# Tuning a minibinder against dephospho-CoA kinase, one mutation at a time

The starting design was a 65-residue minibinder with three helices, set against a strand and a neighbouring helix of dephospho-CoA kinase, the enzyme that completes coenzyme A synthesis. Nothing was measured in the laboratory: all structures and outcomes here were computed.

Target sequence: MLAIGITGSYASGKTFILDYLAEKGYKTFCADRCIKELYQDLSVQTQILKLLPELESFNIGKISNLIYNNDLAREKLQNFIYPLLIDKLILFKKENANSKFGFAEIPLLYEAKFDKYFDFVVTIYCSEEIRMQRAITRTSFDIEIYNKIKEIQLSQESKIAKADFAINSGVDMLDLEKQIEKLILVIARKL

Starting binder sequence: MSEAKVILVLFFGISPDDDISDEAAERALAEFRSEMEAGGLSFSRNALYRRGRARIRRRQRRRRQ

In silico complex, binder last:
């Protein structure tokens, strides 16, 4: 199976593209959904509370606020959660080994050095204006957290330079579908 | 081997041993880029070159074993 990593800046449309691929019948993995599922495990919650004594109780919003404002807390959580995420990614690849393609969305793909698990990497990009407009519409939008995410992540330009392919999500749906279809045709040459 | 030839090995099934001129390889890569850009898709020449180099090295190691 060709394993394709999908990354991109916050609010660049990565999850929309992954869901489009899933709707077309491709095998997909979403890191953020995987982490949310890990957070439902009481054993995981207990270990996170021990790891991060700043937390009085397990609460996803408080965890997000802590890790965006505290580099040490973020490193501790990442060192705990990333091995679990890697295990889930490896399992996804094993379970779908007979499929032609597998697509995995990983927002911090380069920052966390997940690129070695993929045959190709695609970055999703659009203008900061569009990313801001998309981020503002989110239920829990916070401008300080948005700006902290931008400081923590590699720039969009750096991701474009590192990725094998780049998809512009700042276009209409027809042009976006054309890019996705062209990507599939190109990577299929490797089968 | 030229960068263009390395990328062609990755995408076009050209053997590393094929005798293709640097100019012919660059023309083929330019056609490939034009085809992708007609669909709105961009690619990183440097990223694909690095990936093609790694593939060629793995093939050479397997031949020795």

The binder's Phe11, Phe32, Met36, Leu41 and Phe43 covered a hydrophobic patch formed by the target's Phe120, Phe165, Leu183 and Val186. In the loop after helix 2, binder Ser42 and Ser44 made backbone hydrogen bonds with target Ala166 and Asp164. Salt bridges joined binder Glu35 to target Lys182 and binder Arg51 to target Asp164.

Each design below added one mutation to the baseline, meaning the best design up to that point, and was compared with it.

## R51M

Binder Arg51, in helix 3, was changed to methionine. Besides forming its salt bridge, the arginine had hydrogen-bonded to the backbone of target Asp119 and rested against Asp119, Phe120 and Asp164.

The computed verdict on R51M was a large loss, and it was set aside. The variant could not be placed reliably on the target. Methionine is long and flexible but lacks arginine's charge and hydrogen-bond donors, which probably anchored this helix.

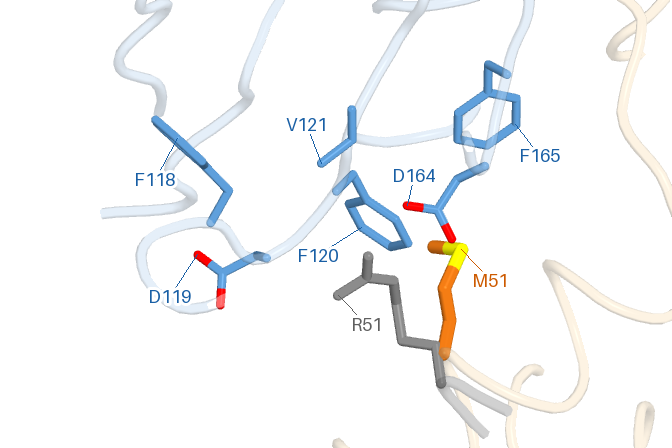
R51M overlaid on the earlier pose near target Asp119, Phe120 and Asp164, with the old side chain gray, the new one orange and target residues blue. In every panel, a dashed line is a polar contact in that particular model; a bond that most other predictions lack is treated as absent in the text.

## R55L

Binder Arg55, one turn further along helix 3, became leucine. Its positive charge had sat close to that of target Lys190.

The R55L variant's predicted affinity increased, and it became the baseline. Leucine only grazed Lys190, so the benefit probably came from removing repulsion. A mutation need not build a substantial contact to be useful.

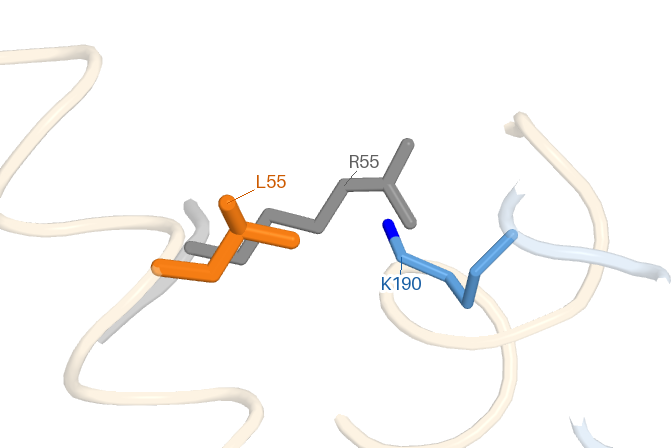
R55L beside target Lys190.

## F12D

Binder Phe12, in helix 1, had leaned on target Arg189 and was replaced with aspartate.

Compared with the baseline, F12D was predicted to roughly preserve affinity, and it was not adopted. Aspartate formed a salt bridge with Arg189, while binder Leu10 stopped packing against target Lys190. The new attraction seems to have about paid for the lost packing.

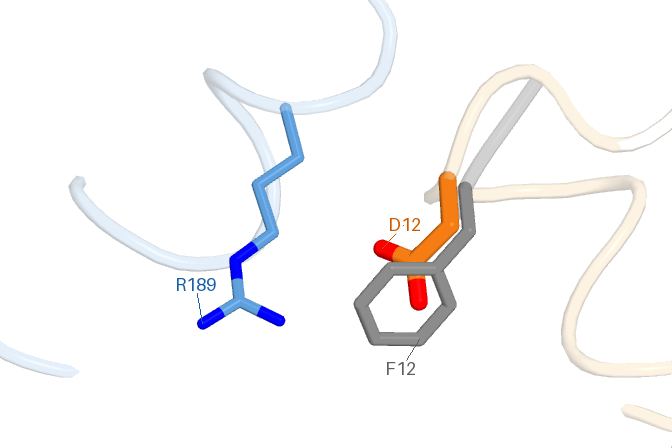
F12D beside target Arg189.

## L48F

Binder Leu48, in helix 3, was enlarged to phenylalanine. In the baseline it had nestled against target Phe120 and Asp164.

After L48F, the modelled affinity was lower, so leucine stayed. The ring touched target Asp164 and Phe165 but no longer Phe120, and binder Met36 lost its contact with Phe165. The extra bulk may have unsettled the neighbouring side chains.

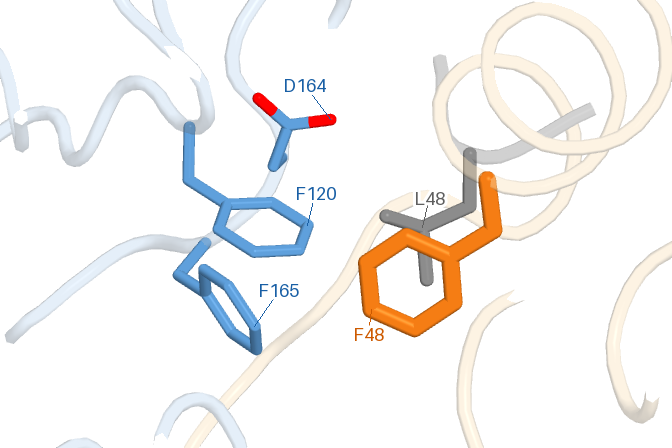
L48F among target Phe120, Asp164 and Phe165.

## F12V

Valine was substituted for binder Phe12, whose ring had lain against target Arg189.

Carrying F12V, the binder was expected to bind worse than the baseline, and the mutation was dropped. Valine made no consistent contact with the target. Phenylalanine could engage Arg189 by packing and aspartate by charge, whereas a short, neutral side chain apparently had neither option.

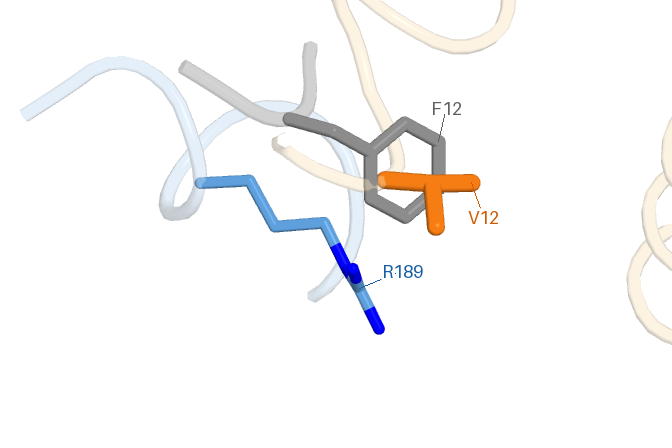
F12V near target Arg189.

## F11P

Binder Phe11, in helix 1, was mutated to proline. It had contacted target Phe120, Phe165, Val186 and Arg189.

For F11P, the predicted verdict was a heavy loss, leaving the baseline unchanged. No dependable binding arrangement emerged. Proline lacks the amide hydrogen that a helix uses for its backbone bonds, so it may have distorted helix 1 while also withdrawing a side chain from the hydrophobic patch.

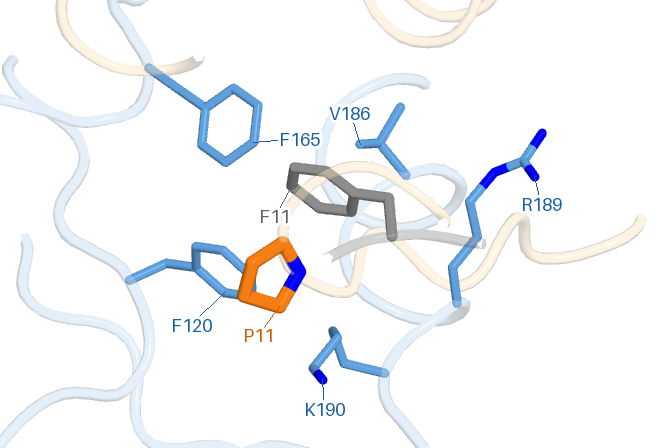
F11P overlaid on the earlier pose, with target Phe120, Phe165, Val186 and Arg189.

## G39Y

Binder Gly39, at the end of helix 2, became tyrosine. The glycine had only skimmed target Lys178, Gln179 and Lys182.

The G39Y variant's computed affinity rose, and the mutation joined R55L in the baseline. Tyrosine lay against Lys178 and Lys182, probably benefiting from the hydrocarbon stretch that lysine offers beneath its charged tip. Elsewhere, binder Phe11 gained contact with target Lys190. Binder Met36 and Leu41 parted from target Val186 and Phe165, respectively, and binder Ser42 gave up a hydrogen bond to target Ala166.

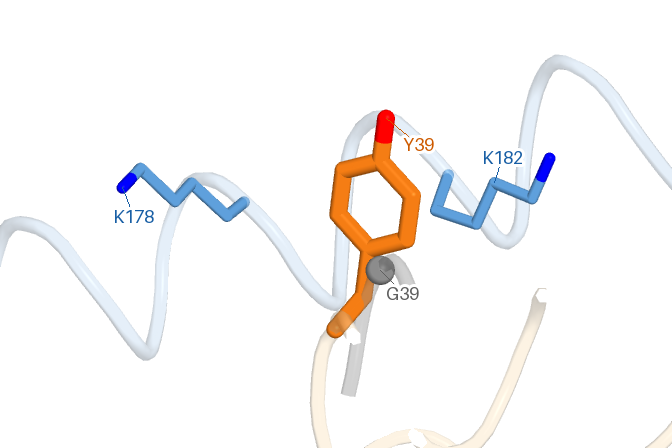
G39Y beside target Lys178 and Lys182.

## Y39F

Binder Tyr39, resting on target Lys178 and Lys182, was changed to phenylalanine, removing only its hydroxyl group.

Relative to the baseline, Y39F was predicted to leave affinity about the same, and tyrosine was retained. Phenylalanine touched both lysines too, suggesting that the ring did the useful work and the hydroxyl added little.

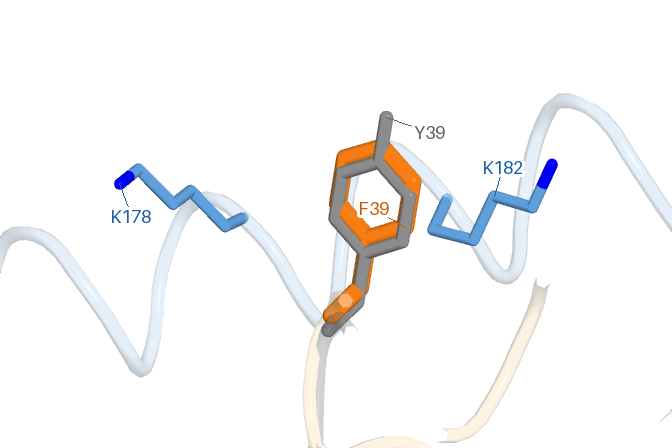
Y39F beside target Lys178 and Lys182.

## F11L

Binder Phe11 was replaced with leucine. In this baseline, the phenylalanine had reached target Phe120, Phe165, Val186 and Lys190.

After F11L, the predicted affinity was higher, and the mutation was carried forward with R55L and G39Y. Leucine kept only the Phe120 contact. Packing also disappeared between binder Leu10 and target Lys190, and between binder Ala47 and target Asp164. These contacts do not explain the gain. Leucine's strong preference for helices, the opposite of proline's, may have contributed.

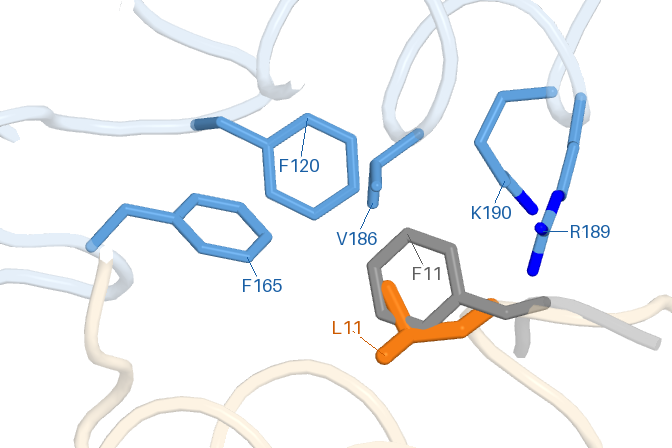
F11L with target Phe120, Phe165, Val186 and Lys190.

## L48K

Binder Leu48, by now in contact with target Phe120, Asp164 and Phe165, was mutated to lysine.

With L48K, the binder was predicted to bind far worse than the baseline, and the design was discarded. Its position on the target was uncertain. Although lysine might have paired with Asp164, burying a charge beside two aromatic rings probably cost more than such a pairing could return.

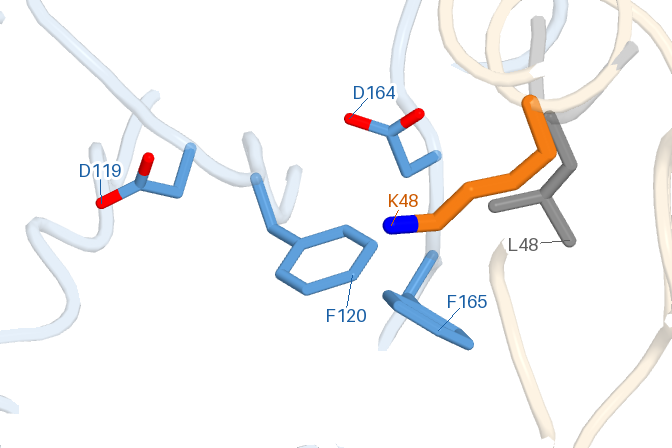
L48K overlaid on the earlier pose, with target Asp119, Phe120, Asp164 and Phe165.

## Y39H

Histidine took the place of binder Tyr39, which had spanned target Lys178 and Lys182.

The computed verdict on Y39H was neutral, so tyrosine remained. The smaller ring kept the contact with Lys182 and let go of Lys178. This suggested that a ring against Lys182 supplied most of the position's benefit.

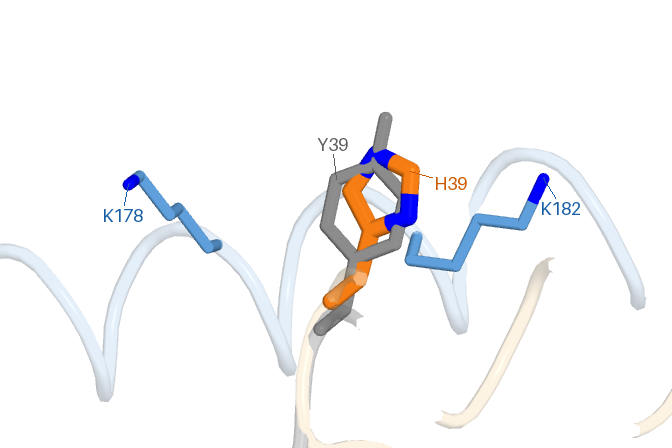
Y39H near target Lys178 and Lys182.

## Y39R

Binder Tyr39 was next exchanged for arginine, again altering the side chain that met target Lys178 and Lys182.

The Y39R variant's predicted affinity fell sharply, and it was rejected. Arginine still touched Lys182, and binder Met36 gained packing against that lysine as binder Glu35 lost it. Histidine had given up Lys178 without penalty, so the likelier cause was the positive charge placed beside two lysines.

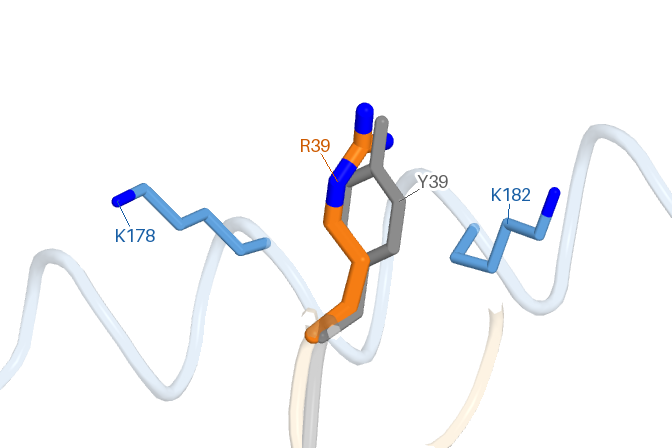
Y39R near target Lys178 and Lys182.

## G40L

Binder Gly40, which began the loop after helix 2, became leucine. It had made only glancing contact with target Tyr125, Asn168 and Gln179.

Against the baseline, G40L was predicted to reduce affinity greatly, and glycine was kept. The variant yielded no trustworthy complex. Glycine can adopt backbone angles that are difficult for other residues, and the turn may have needed them. Alternatively, there may have been no room for leucine.

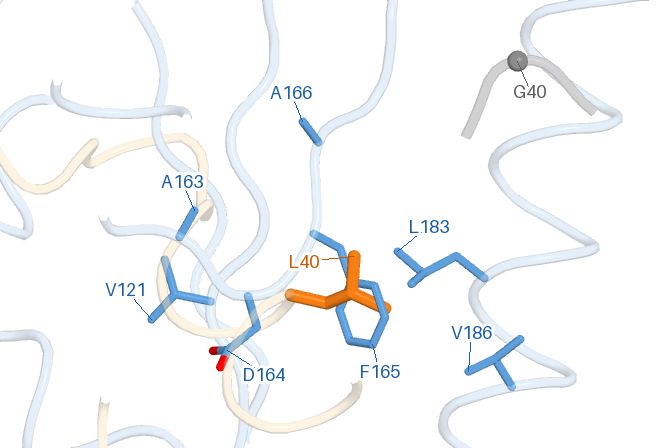
G40L overlaid on the earlier pose, with target Asp164, Phe165, Ala166 and Leu183.

## F43R

Binder Phe43, a loop residue that had pressed against target Phe165, was changed to arginine.

After F43R, the expected affinity was far lower, and the baseline stood. No well-defined placement on the target was found. The mutation probably put a charge into the hydrophobic patch, and it may also have disturbed the backbone pairing made by the binder's flanking Ser42 and Ser44.

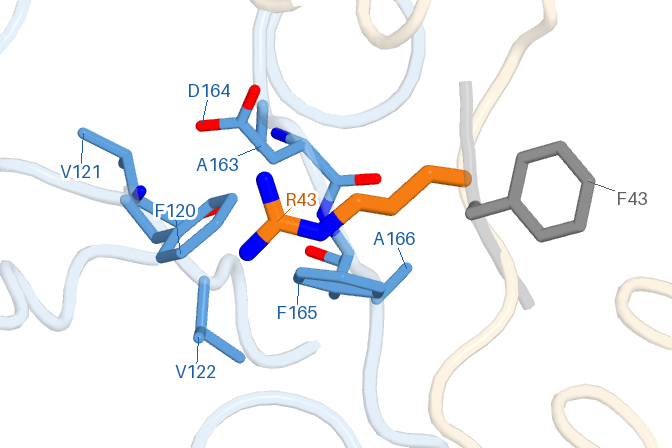
F43R overlaid on the earlier pose, with target Phe120, Asp164, Phe165 and Ala166.

## L48P

Proline was introduced at binder Leu48, where helix 3 had met target Phe120, Asp164 and Phe165.

Carrying L48P, the binder was modelled as binding much more weakly than the baseline, so the mutation was left behind. How this variant would sit remained unresolved. Proline probably strained the helix and could not fill the space that leucine had occupied.

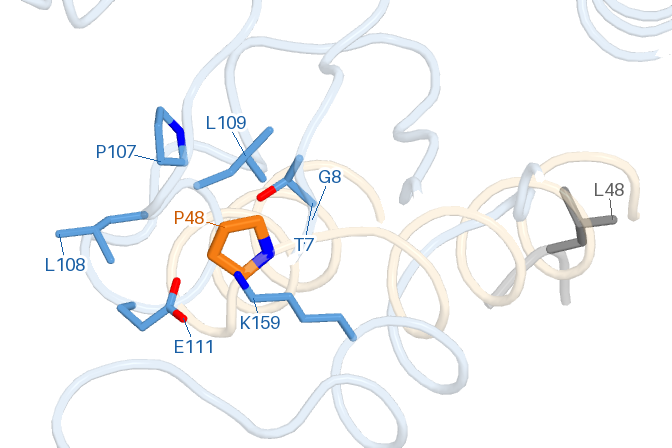
L48P overlaid on the earlier pose, with target Thr7, Pro107, Leu108, Glu111 and Lys159.

## R51Y

Binder Arg51 was mutated to tyrosine. The arginine had hydrogen-bonded to the backbones of target Phe118 and Asp119, lain against Phe120 and formed a salt bridge with Asp164.

The predicted verdict on R51Y was a large loss, and arginine stayed. As with methionine, no convincing bound arrangement appeared. Neither a flexible chain nor a ring with a hydroxyl could stand in, which pointed to arginine's combination of positive charge and hydrogen-bond donors.

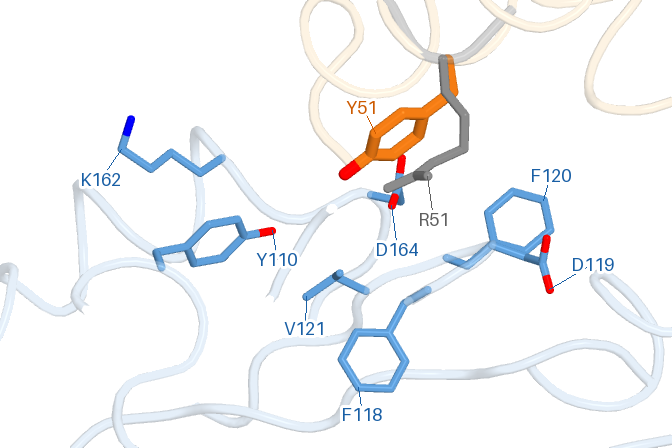
R51Y overlaid on the earlier pose, with target Phe118, Asp119, Phe120 and Asp164.

## L48I

Binder Leu48, seated against target Phe120, Asp164 and Phe165, was replaced with its isomer isoleucine.

The L48I variant's computed affinity decreased steeply, and it was not kept. Isoleucine retained Asp164 and Phe165 but, like phenylalanine, missed Phe120. With size and hydrophobicity nearly unchanged, branching closer to the backbone was the likely problem, although the contacts alone do not explain so large a drop.

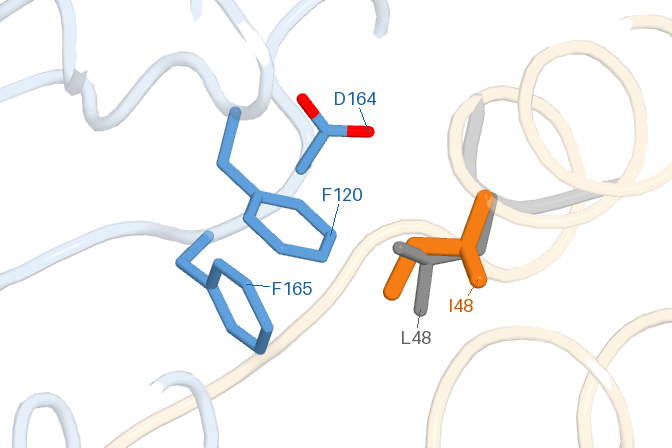
L48I among target Phe120, Asp164 and Phe165.

## The final design: F11L, G39Y and R55L

The best design combined these three mutations. It was predicted to bind far better than the start, and its interface was modelled with confidence.

Final binder sequence: MSEAKVILVLLFGISPDDDISDEAAERALAEFRSEMEAYGLSFSRNALYRRGRALIRRRQRRRRQ

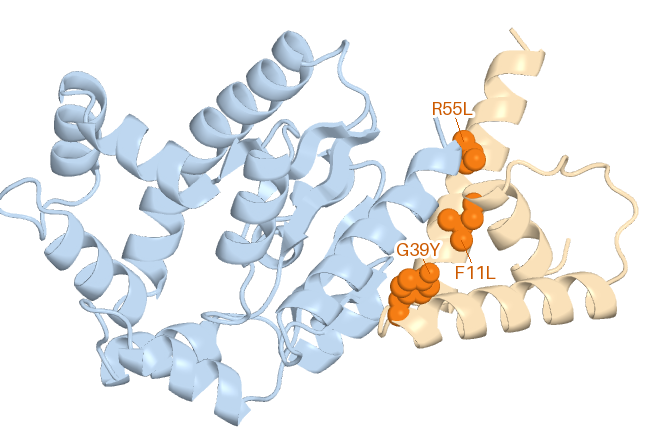
The whole final complex, with the target pale blue, the binder pale orange and the side chains changed by F11L, G39Y and R55L as orange spheres.

## What this target wants from a binder

The predictions favored well-fitted hydrophobic side chains over target Phe120 and Phe165. Binder position 48 preferred leucine to every alternative tried, even isoleucine. Position 43 favored phenylalanine over arginine, and position 11 did best with leucine. Beside this patch, they favored arginine at binder position 51, reaching target Asp164 and the backbone of Phe118 and Asp119. The loop did better with glycine at position 40, and its backbone pairing with target Asp164 and Ala166 persisted in the final design, though the serines responsible were never varied.

The target's positively charged helix allowed more choice. Binder position 39 favored a ring against target Lys182, with tyrosine, phenylalanine and histidine about equal. Position 12 favored a side chain able to engage target Arg189, by either packing or opposite charge, and position 55 preferred neutral leucine to arginine near target Lys190.

The changes to avoid, according to these predictions, were positive charges facing the target's lysines or its hydrophobic patch, prolines in the contacting helices, bulk at the loop's glycine, and neutral replacements for binder Arg51.